Researcher: The target is a bacterial gluconokinase: MGHSPFLPPLVIMGVSGTGKTVLGAQVAHALDRRFVDADDLHSAANKAKMGSGVPLTDEDRAPWLDSVAVEAARTPAPVIACSALKRTYRDLLRRSAPSLVFIHLDGPREVIADHLARRDHEFMSPDLLDSQLATLEPLAAEEAHATVDVDQSIPDVLNAILDSVNRMSA
The starting design is a 67-residue minibinder: MKFFEKYDEFYEKNFAEEAEEELKKIAALANDENASEEERQKAWEKFFEYQKKMDKAFLEEEEKENQ
Where does it sit?

Modeller: All structures and binding effects here are predictions from computed interfaces, not measurements. On the binder's first helix, Phe3 and Phe4 nestle among target residues including Val22, Leu23, Val111 and Ile154, while Asp8 meets target His115 and Arg118. The second helix runs from target Ala48 and Phe123 to Val22 and Gln26.

Researcher: What does Leu59→Phe/Glu62→Arg do?

Modeller: Predicted binding is much weaker. On the second helix, Leu59 rests against target Val22, Ala25 and Gln26, and Glu62 grazes target Gln26 and Ile154. The variant cannot be placed reliably, so crowding by the ring is only a guess.

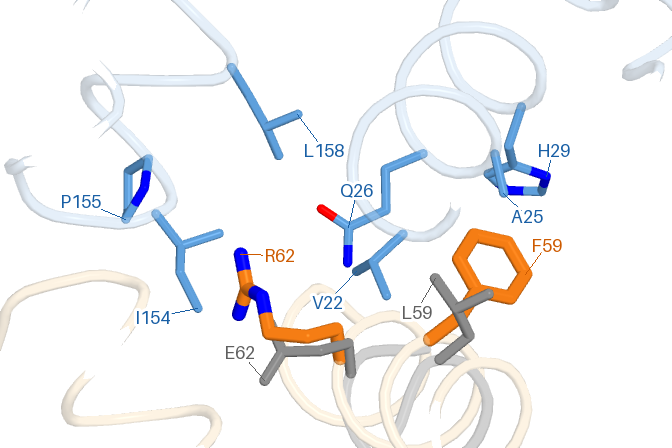
Leu59→Phe/Glu62→Arg near target Val22, Ala25 and Gln26, with old side chains gray, new ones orange and target residues blue. Here and below, any dashes link polar atoms that lie close in one sampled model; only those that persist from model to model count as bonds in the text.

Researcher: And Tyr11→Gln/Leu59→Gln?

Modeller: Again, much weaker predicted binding, with no dependable pose. Binder Tyr11 only brushes target Arg118 and Arg119, so losing the hydrophobic packing of Leu59 may matter more, though neither change is tested alone.

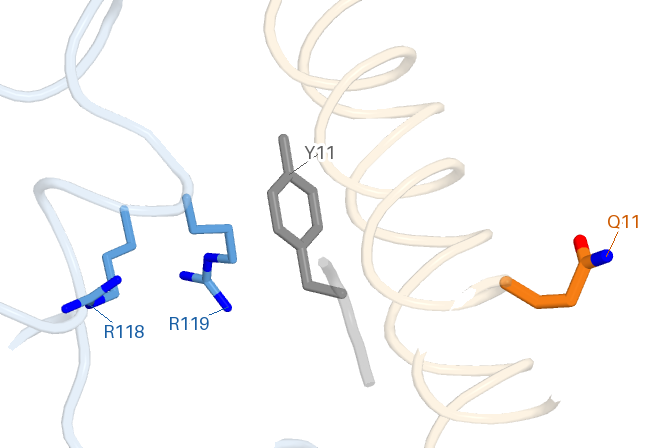
Tyr11→Gln overlaid on the earlier pose, beside target Arg118 and Arg119.

Researcher: What about Phe47→Met?

Modeller: Predicted binding is essentially unchanged. This second-helix position keeps its contact with target Phe123 but loses Asp120, and binder Ile26 and Trp44 also shed some packing. A flexible hydrophobic chain seems an adequate substitute, but the starting design remains the current lead.

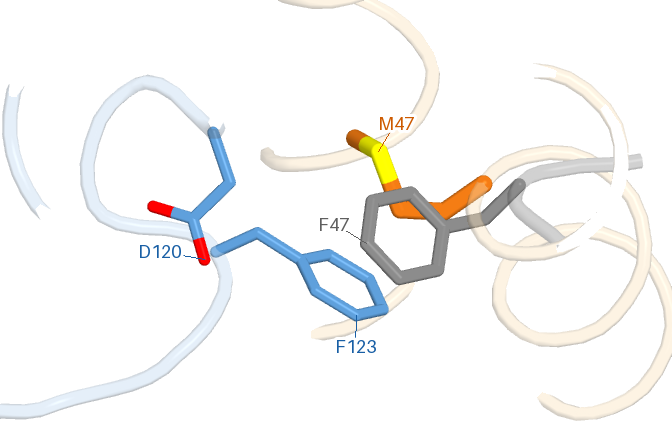
Phe47→Met beside target Asp120 and Phe123.

Researcher: How does Asp8→Arg/Leu59→Val fare?

Modeller: It is predicted to bind far more weakly. Binder Asp8 hydrogen-bonds to target His115 and forms a salt bridge with Arg118. Arginine would bring like charges together, and valine shortens the side chain facing target Val22. Either could hurt, but there is no trustworthy pose to inspect.

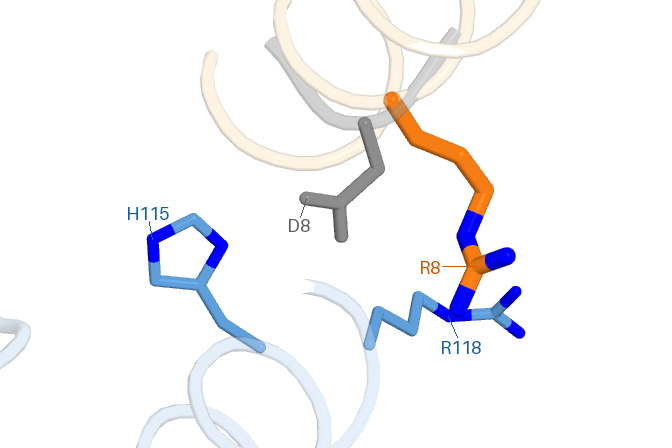
Asp8→Arg overlaid on the earlier pose, beside target His115 and Arg118.

Researcher: And Phe3→Leu/Lys6→Gln?

Modeller: Much weaker binding is predicted. Binder Leu3 retains the backbone hydrogen bond to target Gln152 and the packing on Leu23 and Ile154, but loses Gly19 and Val22. Position 6 skims target Ile154 either way, which suggests that the ring's broader coverage matters.

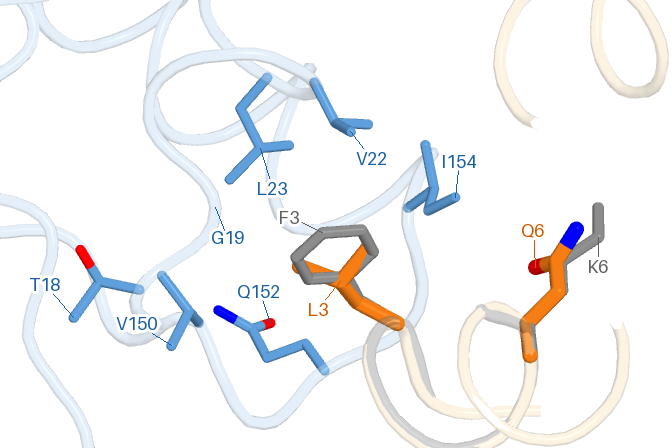
Phe3→Leu/Lys6→Gln among target Gly19, Val22, Leu23 and Ile154.

Researcher: What happens with Phe4→Tyr?

Modeller: Predicted binding stays about level. The tyrosine hydrogen-bonds to the backbone of target Gly17 and still packs there and on Val111, His115 and Val150, but loses Thr18 and Ile112. The new bond may offset the lost packing. The change is not kept.

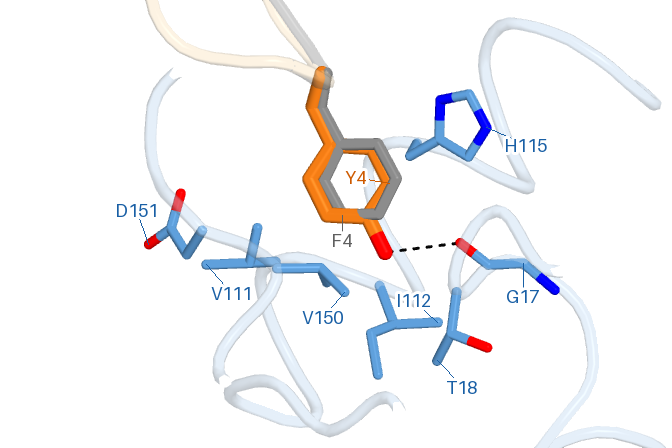
Phe4→Tyr among target Gly17, Val111, His115 and Val150.

Researcher: What about Leu23→Ile/Asp55→Arg in the binder?

Modeller: Predicted binding becomes far weaker. Binder Leu23 lightly touches target Arg119 and Phe123, while Asp55 lies against target Val22 and pairs with Arg119. No clear pose emerges, but repulsion between the new arginine and target Arg119 is plausible.

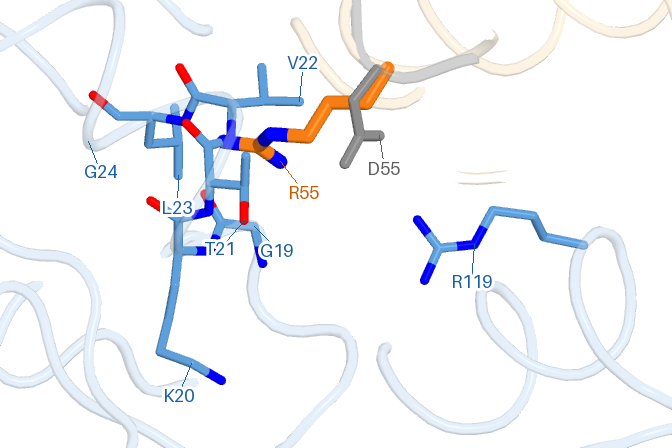
Asp55→Arg overlaid on the earlier pose, near target Thr21, Val22 and Arg119.

Researcher: And Phe3→Met/Ala30→Leu/Lys52→Arg?

Modeller: This design has much weaker predicted binding and no reliable placement. It removes the Phe3 ring, enlarges a small residue against target Phe123, and reshapes the salt-bridge partner of target Asp40. Their effects cannot be separated.

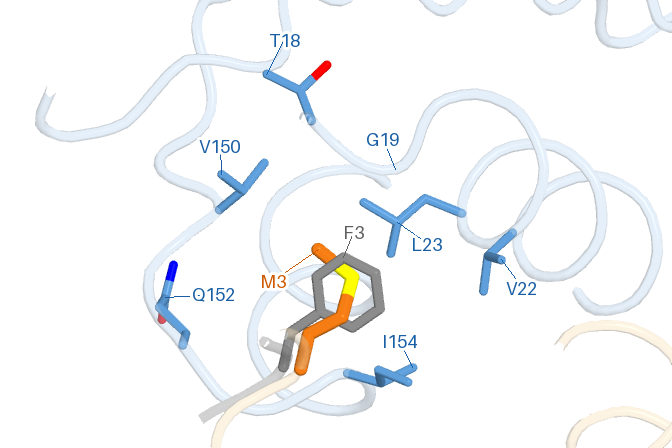
Phe3→Met among target Gly19, Val22, Leu23 and Ile154.

Researcher: How does Tyr11→Leu/Gln41→Glu fare?

Modeller: Predicted binding is stronger, making this the current lead. Leu11 packs against target Arg119, which tyrosine only brushed, and Glu41 on the second helix reaches target Ala45 as well as Ala48. Binder Ala19 gains target His121, while binder Leu23 and Lys24 replace Ile26 and Trp44 against target Phe123. Better packing may explain the gain, but neither change can take sole credit.

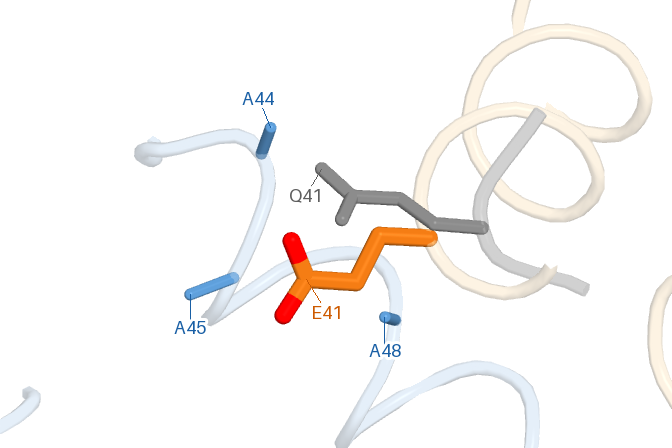
Gln41→Glu beside target Ala44, Ala45 and Ala48.

Researcher: From that lead, what does Asp8→Gln/Phe47→Asn do?

Modeller: It weakens predicted binding. Gln8 still touches target His115, but without the hydrogen bond or the Arg118 salt bridge. Binder Phe47 lies against target Asp120 and Met124 in the current lead, whereas Asn47 hardly reaches target Ser125 and Leu128. The binder shifts, and its Phe4, Tyr7 and Ala19 lose contacts too, so the cost may extend beyond the changed positions.

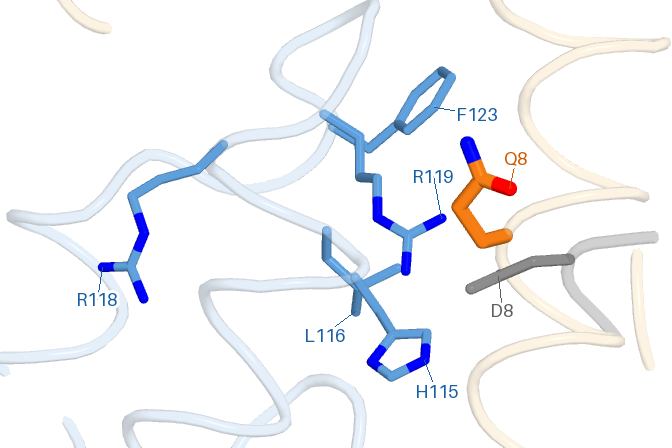
Asp8→Gln near target His115, Arg118 and Arg119.

Researcher: And Lys6→Arg/Asp55→Ile?

Modeller: Binding is predicted to be much weaker, and the pose is uncertain. Binder Lys6 only skims target Ile154, while Asp55 now sits against target Thr21 and Val22. A branched hydrophobic residue may suit that spot poorly, though the accompanying change could contribute.

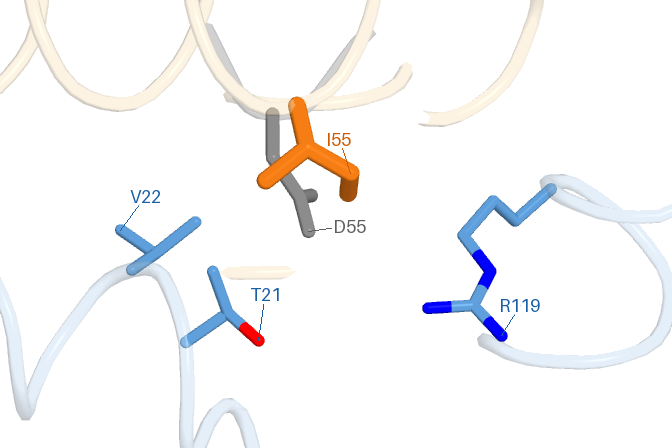
Asp55→Ile overlaid on the earlier pose, near target Thr21, Val22 and Arg119.

Researcher: What about Phe3→Leu/Phe4→Trp?

Modeller: Far weaker predicted binding follows, without a credible pose. Binder Phe4 fits among target Gly17, Thr18, Val111, Ile112, His115 and Val150. Tryptophan may overfill that pocket while leucine underfills the neighbouring one.

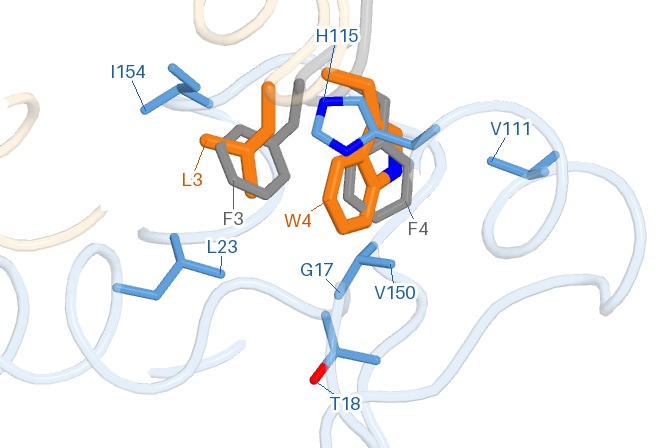
Phe3→Leu/Phe4→Trp among target Gly17, Leu23, Val111, His115 and Ile154.

Researcher: And Leu23→Tyr/Asn31→Tyr/Met54→Gln?

Modeller: These strengthen predicted binding, and all are carried forward. Binder Tyr23 keeps target Asp120 and Phe123, trading His121 for Arg119. Where Asn31 has no stable partner, Tyr31 packs against target Met124 and Ser125 and hydrogen-bonds to the Ser125 backbone. Gln54 turns a glancing contact with target Arg119 into a hydrogen bond, and binder Tyr7 gains one to that arginine too. These gains apparently outweigh losses that include the bond from binder Gln51 to target Asp120.

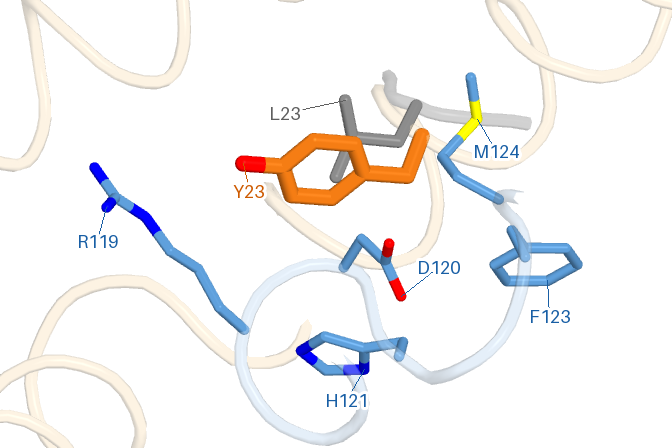
Binder Leu23→Tyr near target Arg119, Asp120, His121 and Phe123.

Researcher: What does Tyr31→Asn do alone?

Modeller: Predicted binding is weaker. Restoring asparagine removes this position's contacts with target Met124 and Ser125, and binder Glu41 loses target Ala48. This isolates a contribution from Tyr31, probably because its long ring reaches a loop that asparagine cannot. The tyrosine stays.

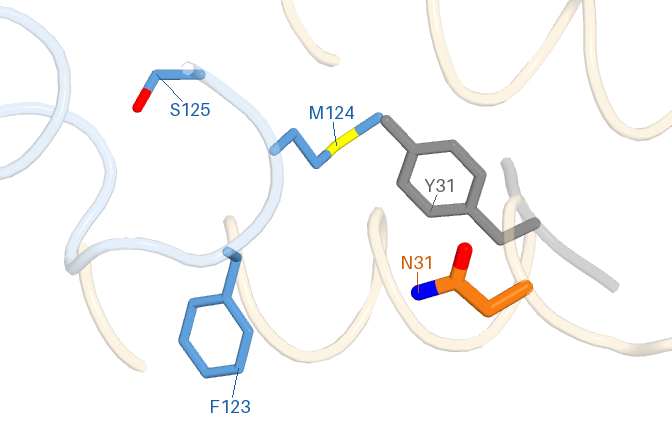
Tyr31→Asn beside target Phe123, Met124 and Ser125.

Researcher: How about Phe3→His/Glu62→Asp?

Modeller: The prediction is much weaker binding. Like leucine, His3 keeps target Leu23, Ile154 and the Gln152 backbone bond but loses Gly19 and Val22. Asp62 gains a hydrogen bond to target Gln26, while binder Glu41 loses target Ala48. A smaller, more polar ring seems a poor replacement for phenylalanine.

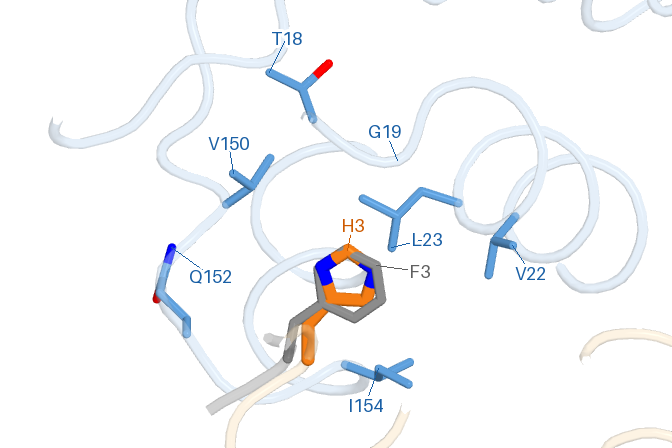
Phe3→His among target Gly19, Val22, Leu23 and Ile154.

Researcher: And Lys56→Tyr?

Modeller: Predicted binding is stronger, so the change is kept. On the second helix, Lys56 has no lasting target contact, whereas tyrosine rests against target Thr21. The ring probably extends the patch beside binder Asp55.

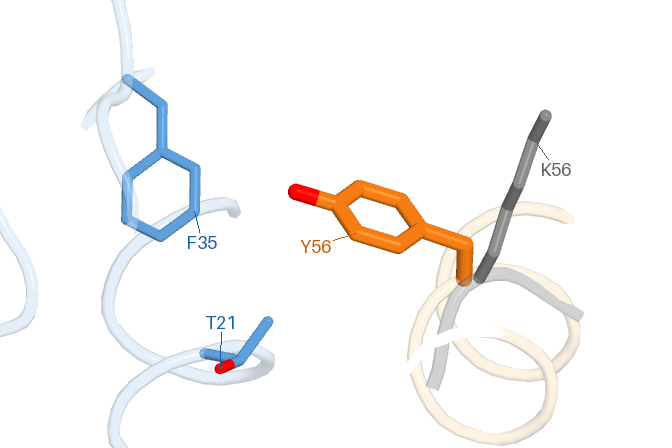
Lys56→Tyr near target Thr21 and Phe35.

Researcher: Which design is best overall?

Modeller: The one carrying Tyr11→Leu/Leu23→Tyr/Asn31→Tyr/Gln41→Glu/Met54→Gln/Lys56→Tyr. Its predicted binding is much stronger than the starting design's, and its interface is confidently modelled.
Its sequence is: MKFFEKYDEFLEKNFAEEAEEEYKKIAALAYDENASEEEREKAWEKFFEYQKKQDYAFLEEEEKENQ

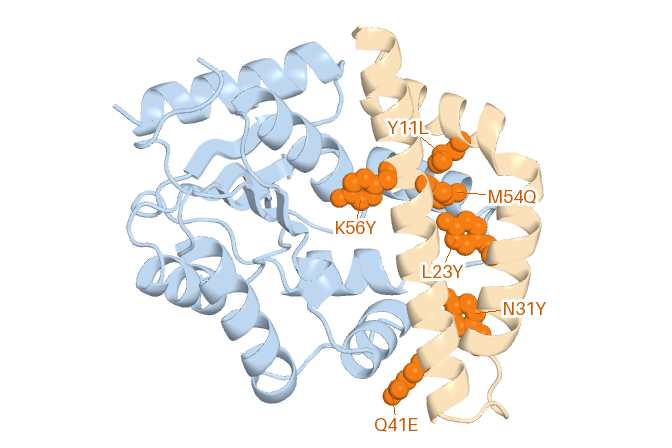
The final complex, with the target pale blue, the binder pale orange and side chains that differ from the start as orange spheres.

Researcher: What does this target want from a binder?

Modeller: The predictions favor phenylalanine at binder position 3, covering target Gly19, Val22, Leu23 and Ile154, with phenylalanine or tyrosine at 4. They favor aspartates at 8 and 55, facing target Arg118 and Arg119, and leucine at 59 against target Val22. Position 47 accepts phenylalanine or methionine.

Around that core, tyrosines at 31 and 56 each help, apparently by reaching the target's Met124–Ser125 loop segment and Thr21. Binder Leu11, Tyr23 and Gln54 gather around target Arg119, and Glu41 meets target Ala45 and Ala48, though these changes are supported only in combination.

The predictions argue against replacing the binder's Phe3 or Leu59, or removing or reversing the charge at 8 or 55, although those changes always come with others. Overall, they favor preserving the hydrophobic anchors and charge pairs while adding packing at the edges.